Nanobody design against PTS sugar transporter subunit IIA

Target, PTS sugar transporter subunit IIA from Selenomonadaceae: MKMIFVANEHLATALQESLAGYFDRPDTAAVDFCYPDHEAGTRRLAKILSEALDRNPAENFLILADTFGSTAYNETSLLLSRTGLSGRAVVVTGMNLPMAIKYYGLKDAVSLGYLHELQEDAAKESYAG

Starting nanobody (VHH), numbered sequentially along the chain: QVQLVESGGGLVQPGGSLRLSCVASGFTSNFYTMNWFRQAPGKEREFVAGVLSFFGDTYYADSVKGRFTVSRDDAKNTVYLQMNSLKPEDTGVYYCKRIGRKGGSELWGQGTQVTVSS

Folding the sequences together gives this model.
């Protein structure tokens, strides 16, 4: 599946570059939603999704977002809804480098449903603390 | 150069146990993912279990959860797959695959045959 970083400003690109310290030439994309032109970020994300589907019409998407409710998160969620891709994507918020390492190591070995359940199990574990 | 060598396969009866080994050599990073896959005759390779080396997290396919356990011996550069309560549907060639930095991050081993039959 295709892994994509989305964030306000430059965090998505920074995290993508940091991931390259742990994996050889990781196959990811990054979309920075920079003030004041957030539409440029949305257009770039739409192009990435379209190109991935042109290469593999059955492609699924793993999207790591900076934080719940950010412009990057909200624009991503809206785009997935408008394009009918919500059922073919997992969006994980609160992204950081350990999370990126974990998900990149699993994304081509496991199903979309497995990743969705993994996200839910992690939320249960944090609630107990 | 990174090399992966699987061993420990064999013929066992249903309900039996086997322990597979994946020995890695030549890698230079302490960050990696090691995934076990299996391929039954006429089928695609499928995920069985995996481990993130630095964080110690382990992951299992639903079909093996509770029966298989991944473990590590970092001093020997070895990842193990303990397979208990084996079923005929566990039959196949088992492969390990390492994902990591530099020098063979997409390397497969040659596989080890596991056969579960009466």
């Amino acid at each position: 599946m295709k892994m994509i970083f989305v964030a306000n400003e430059h965090l998505a690109t920074a995290l993508q570059e940091s991931l390259a310290g742990y994996f050889d030439r990781p196959d990811t994309a990054a979309v920075d939603f920079c003030y004041p032109d957030h539409e440029a970020g949305t257009r770039r994300l739409a192009k990435i999704l379209s190109e991935a589907l042109d290469r593999n019409p059955a492609e699924n998407f793993l999207i790591l977002a900076d934080t719940f409710g950010s412009t990057a998160y909200n624009e991503t969620s809206l785009l997935l809804s408008r394009t009918g891709l919500s059922g073919r994507a997992v969006v994980v918020t609160g992204m950081n480098l350990p999370m990126a390492i974990k998900y990149y190591g699993l994304k081509d070995a496991v199903s979309l449903g497995y990743l969705h359940e993994l996200q839910e199990d992690a939320a249960k574990e944090s609630y107990a603390g | 150069q990174v090399q992966l060598v699987e061993s420990g396969g064999g013929l066992v009866q249903p309900g039996g146990s086997l322990r597979l080994s994946c020995v890695a050599s030549g890698f230079t990073s302490n960050f990696y993912t090691m995934n076990w896959f299996r391929q039954a005759p006429g089928k695609e390779r499928e995920f069985v279990a995996g481990v993130l080396s630095f964080f110690g997290d382990t992951y299992y396919a639903d079909s093996v959860k509770g029966r298989f356990t991944v473990s590590r011996d970092d001093a020997k550069n070895t990842v193990y797959l303990q397979m208990n309560s084996l079923k005929p549907e566990d039959t196949g060639v088992y492969y390990c695959k390492r994902i990591g930095r530099k020098g063979g991050s997409e390397l497969w081993g040659q596989g080890t045959q596991v056969t579960v039959s009466s």

All structures here are modeled, and the effects on binding are estimates that no experiment has tested.

1. D57S/Y59L/G100D is predicted to bind worse than the starting design, which remains the running best. In the starting binder, Y59 of CDR2 lies against target K102, L106 and L118, G100 of CDR3 shares a backbone hydrogen bond with target D24, and D57 has no steady contact. The variant cannot be placed reliably on the target. Leucine may cover less surface than tyrosine, and aspartate may be repelled by target D24, but the effects cannot be separated.

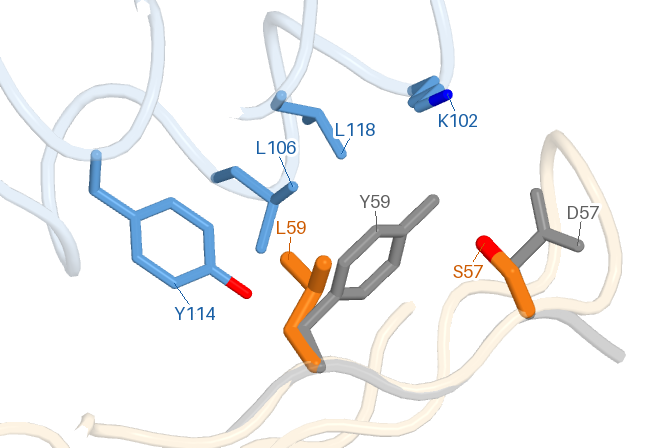
Y59L and D57S overlaid on the earlier pose near target K102, L106, Y114 and L118, with old side chains gray, new ones orange and target residues blue. In every panel, a dashed line is a polar contact in that particular model; the text counts only contacts that most of the models share.

2. D57T/Y59N/R101K reduces predicted binding. Besides removing the binder's Y59 ring, it changes R101 in CDR3, which rests against target G21 and Y22 and hydrogen-bonds to their backbones. No dependable complex emerges. Small, polar asparagine is plausibly a poor partner for the target's leucines, though the other swaps may contribute.

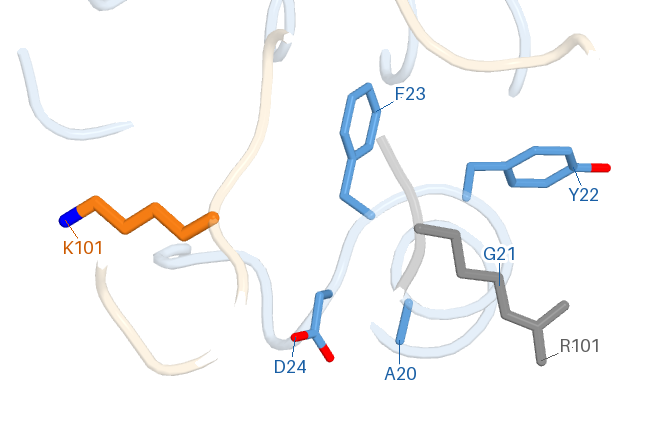
R101K overlaid on the earlier pose, beside target A20 through D24.

3. With L52F/F55L, predicted affinity decreases. In the running best's CDR2, L52 meets target K102, while F55 covers the nonpolar P98 and I101 on the same target helix. Exchanging the two side chains keeps the loop hydrophobic but leaves the binding geometry uncertain, suggesting that the placement of bulk matters.

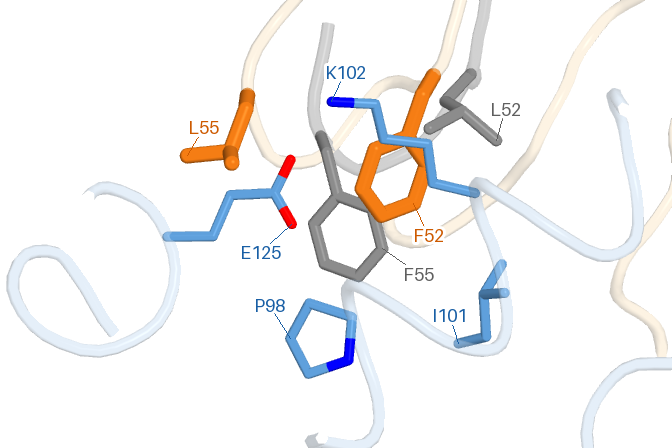
L52F and F55L with target P98, I101, K102 and E125.

4. T33S is expected to be a weaker binder. T33 in CDR1 sits against target G105, where the lack of a side chain exposes the helix backbone. Serine keeps the hydroxyl but drops the methyl group, and the model no longer settles on a position for the binder. That methyl probably helps fill the space over the glycine.

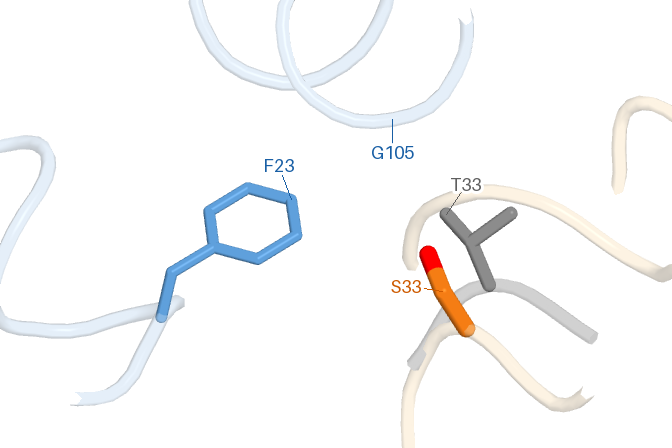
T33S with target F23 and G105.

5. F54Y/R101K improves predicted binding and becomes the running best. Binder K101 keeps the backbone bond to target Y22, hydrogen-bonds to the backbone of A20 instead of G21, and lies along G21, F23 and D24. Position 54 in CDR2 has no steady contact with either ring. A flexible, positive lysine may suit this stretch of backbone carbonyls and an acidic residue, but neither swap is tested alone.

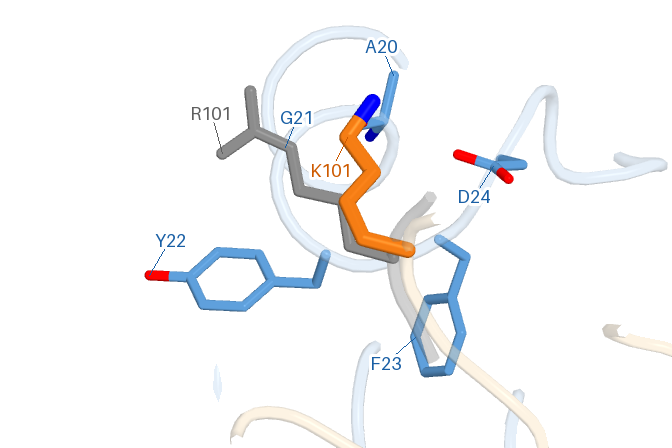
R101K with target A20, G21, Y22, F23 and D24.

6. G100L sharply reduces predicted binding. In the running best, this CDR3 glycine only grazes target Y22, F23 and D24, and with leucine there is no reliable complex. Light contact need not mean spare room: a large side chain may crowd the target, or the loop may need a backbone shape that glycine adopts more easily.

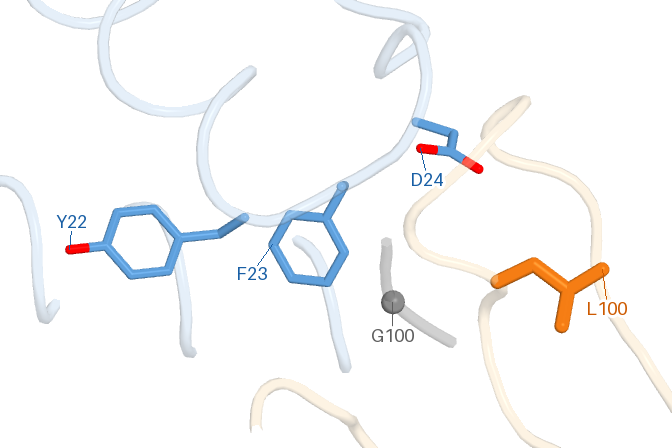
G100L overlaid on the earlier pose, near target Y22, F23 and D24.

7. F55Y/Y59F/I99V is predicted to bind far worse. Before the swaps, binder F55 contacts target P98 and I101, Y59 contacts target K102 and L106, and I99 in CDR3 spans target F23 and G105. The variant's own contacts are uncertain. Each change looks conservative, yet together they add a hydroxyl at a nonpolar patch, remove one elsewhere and shorten a bridging side chain.

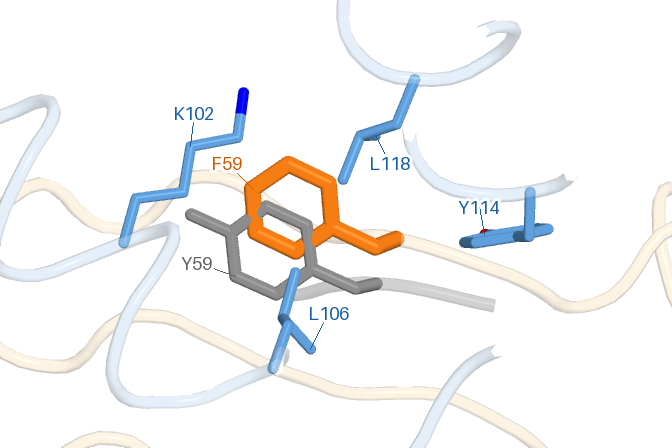
Y59F with target K102, L106, Y114 and L118.

8. F31Y/F55Y is inferior by the score. Binder position 31 in CDR1 keeps its contact with target Y22, and position 55 keeps target P98, but both lose target I101. Binder Y54 gains a contact with target Y22, without making up the difference. The added hydroxyls may make these rings less suited to covering the isoleucine.

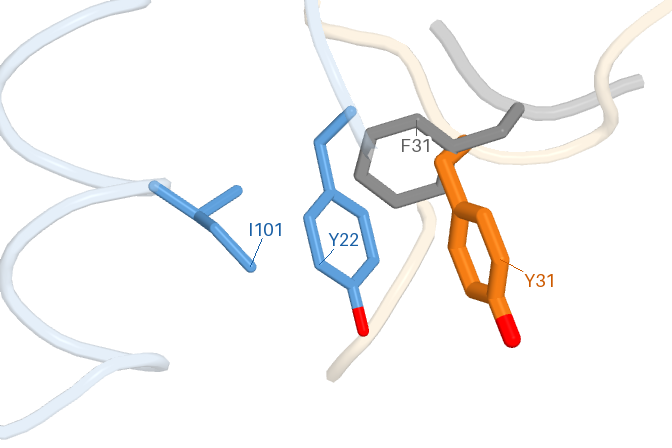
F31Y with target Y22 and I101.

9. L52N increases predicted affinity and is carried forward. In the running best, L52 leans on target I101, whereas the new asparagine only brushes target K102. Meanwhile, binder Y54 comes into contact with target Y22 and I101. The benefit may therefore be indirect, with asparagine letting CDR2 settle so that its tyrosine reaches the target.

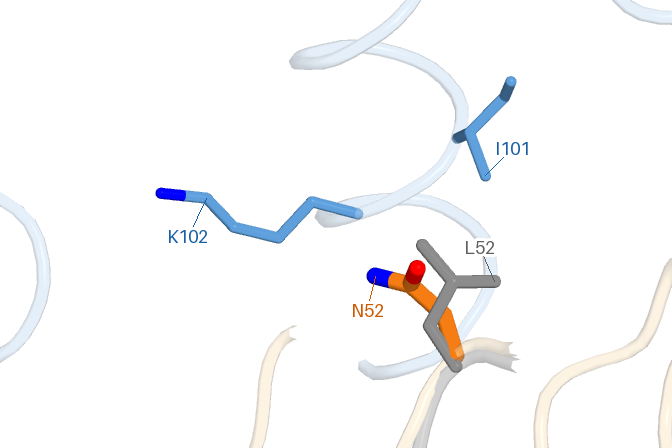
L52N with target I101 and K102.

10. N35D/Y59I is expected to be a much weaker binder. N35 in CDR1 hydrogen-bonds to the backbone of target G105, and binder Y59 lies over target K102 and L106. After the swaps, the binder has no clear placement. Aspartate cannot donate a hydrogen bond to a backbone carbonyl, and isoleucine lacks a flat ring face, so either could be responsible.

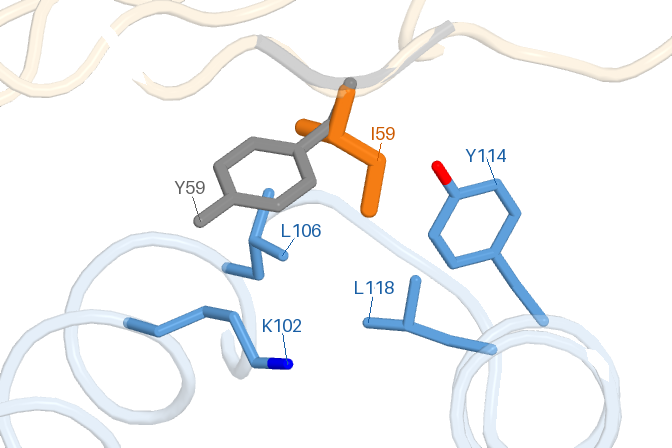
Y59I overlaid on the earlier pose, with target K102, L106, Y114 and L118.

11. N52T is predicted to bind worse, so asparagine stays. The faint contact between binder N52 and target K102 disappears, and threonine makes no steady replacement. So small a change hardly explains the result. Threonine's branching close to the backbone might favor a different CDR2 shape.

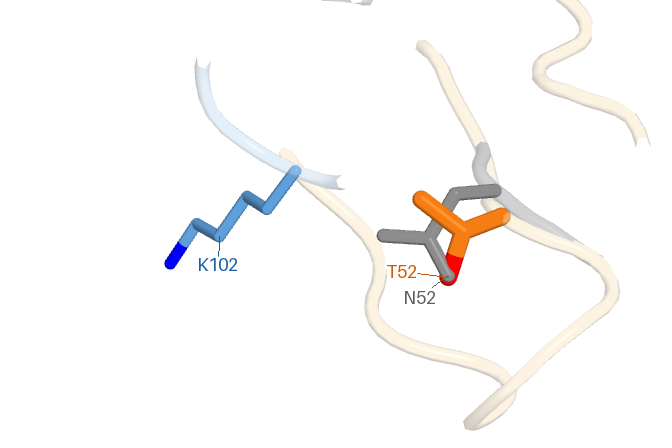
N52T with target K102.

12. With Y59D/I99L, predicted affinity decreases steeply. The running best sets Y59 against target K102 and L106, and I99 against target F23 and G105, while the variant yields no trustworthy arrangement. Aspartate could in principle pair with the target lysine, but it puts a charge beside a leucine and gives up the ring. Leucine at binder position 99 keeps the volume but moves the branch, which may also spoil the fit.

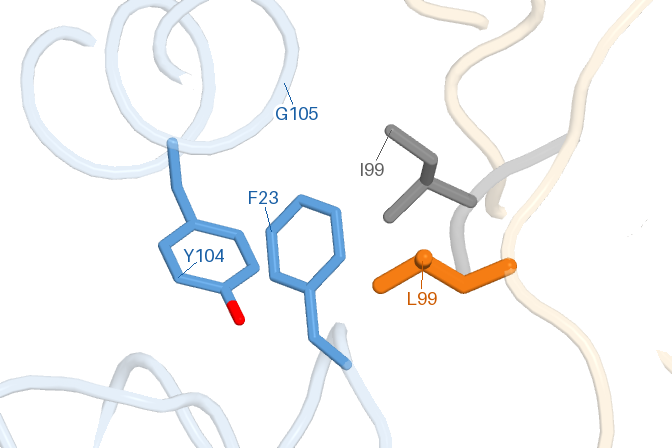
I99L overlaid on the earlier pose, with target F23, Y104 and G105.

13. T33V/F55L is superior by the score and becomes the running best. Binder V33 keeps target G105 and adds F23, L55 extends from target P98 to I101 and K102, and binder Y59 regains target L118. Valine has a methyl in place of threonine's hydroxyl, so this result and the loss with T33S together suggest that position 33 prefers nonpolar bulk, although the credit cannot be divided here. F55L also appears in variant 3, where the loss may stem from L52F or from the different surrounding residues.

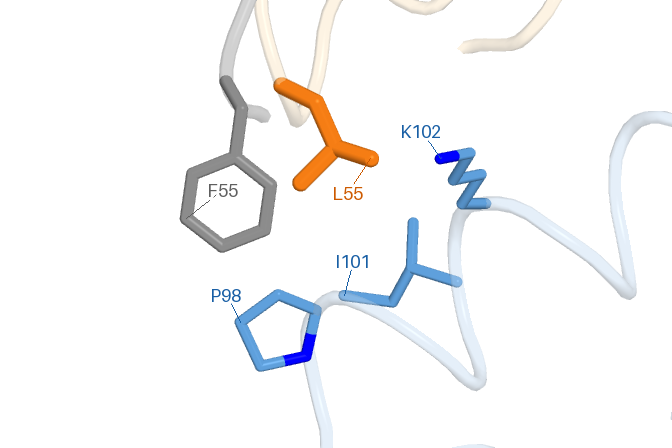
F55L with target P98, I101 and K102.

14. G103Y reduces predicted binding. G103 in CDR3 makes only glancing contact with target D24, and the tyrosine finds no steady partner. The ring thus adds no lasting interface, and it may restrict a loop that benefits from glycine's flexibility.

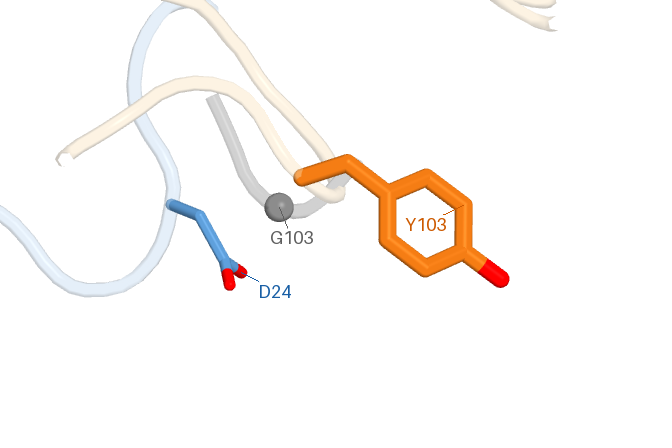
G103Y with target D24.

15. F31M/M34V/S105G is expected to be a stronger binder and takes over as the running best. CDR1 positions 31 and 34 have no steady target contact immediately before or after the swaps, and CDR3 position 105 loses a marginal one with target D24. The gains appear elsewhere, as binder N35 reaches target A109 and binder I99 reaches target Y104. The loops may seat themselves differently, but the contacts do not show which swap is responsible.

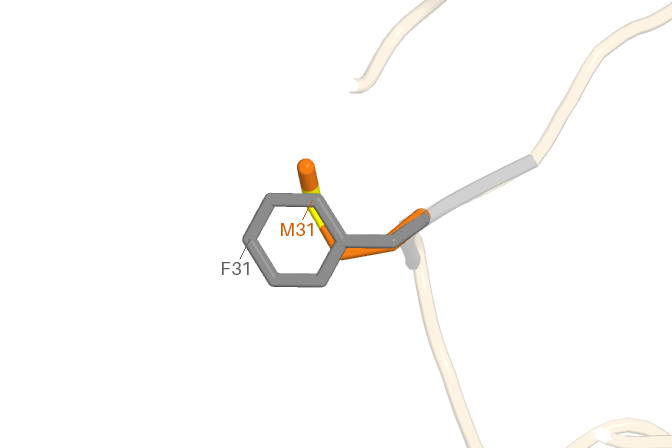
F31M, with no target residue close enough to be drawn.

16. N35K/Y59F greatly reduces predicted binding. Binder N35 bonds to the backbone of target G105 and touches A109, while binder Y59 covers target K102, L106 and L118. The variant's orientation on the target is unresolved. Lysine may be too long for the asparagine's niche, and phenylalanine lacks the tyrosine hydroxyl. As in variant 7, the cost of Y59F alone is unknown.

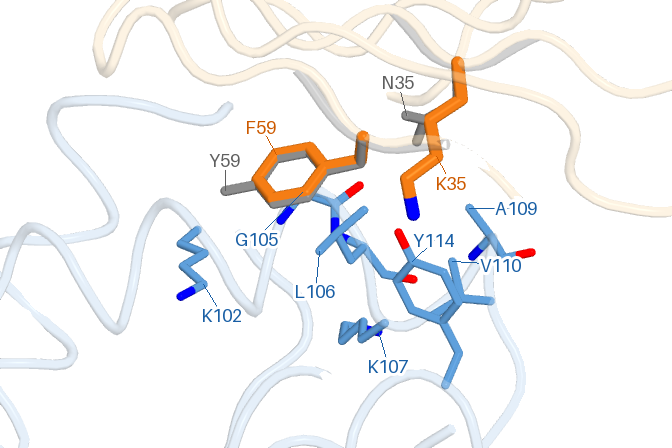
Y59F and N35K overlaid on the earlier pose, with target residues including K102, G105, L106, A109 and Y114.

17. Y59M/G100N is predicted to bind far worse. It replaces the binder ring lying on target K102, L106 and L118, along with the glycine whose backbone bonds to target D24, and the modeled complex becomes unreliable. Flexible methionine may be a poor substitute for a rigid ring. The result also fits the suggestion from G100L that position 100 tolerates a side chain badly.

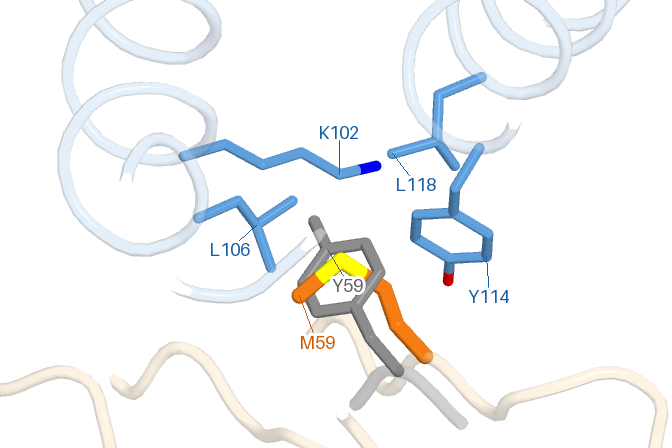
Y59M with target K102, L106, Y114 and L118.

The overall best is variant 15, which carries F31M/T33V/M34V/L52N/F54Y/F55L/R101K/S105G. It is predicted to bind far better than the starting design, and its interface is modeled with confidence.

Final sequence: QVQLVESGGGLVQPGGSLRLSCVASGFTSNMYVVNWFRQAPGKEREFVAGVNSYLGDTYYADSVKGRFTVSRDDAKNTVYLQMNSLKPEDTGVYYCKRIGKKGGGELWGQGTQVTVSS

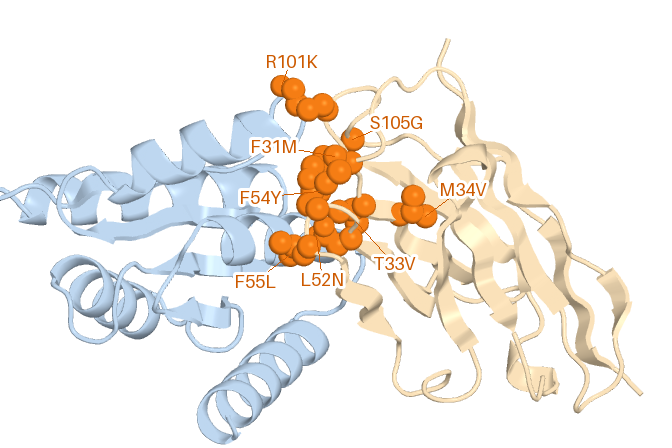
The whole final complex, with the target pale blue, the binder pale orange and the side chains that differ from the start as orange spheres.

Along target A20 through D24, the predictions favor a CDR3 that pairs backbone with backbone. Binder G100 bonds this way to target D24, and binder K101 to target Y22. That lysine also bonds to the backbone of target A20 and forms a salt bridge with D24, which takes a further hydrogen bond from the backbone of binder K102.

Over the target's helical surface, they favor closely fitted, mostly nonpolar side chains: V33 on target F23 and G105, I99 on target F23 and Y104, and L55 on target P98, I101 and K102. Binder Y54 covers target Y22, F23 and I101 and bonds to the Y22 backbone, perhaps helped by asparagine at binder position 52. Binder Y59 covers target K102, L106 and L118, and N35 offers a neutral amide to the backbone of target G105. Framework F37 and F47 meet the target around A109, and framework Y60 bonds through its backbone to target Y114, though no variant tests these positions.

The predictions disfavor bulky replacements for binder G100 or G103, serine at position 33 and threonine in place of N52. Replacing Y59, putting a charge at 35, reshaping I99 or placing tyrosine at 55 also accompanies weaker predicted binding every time, although that evidence comes only from combined swaps.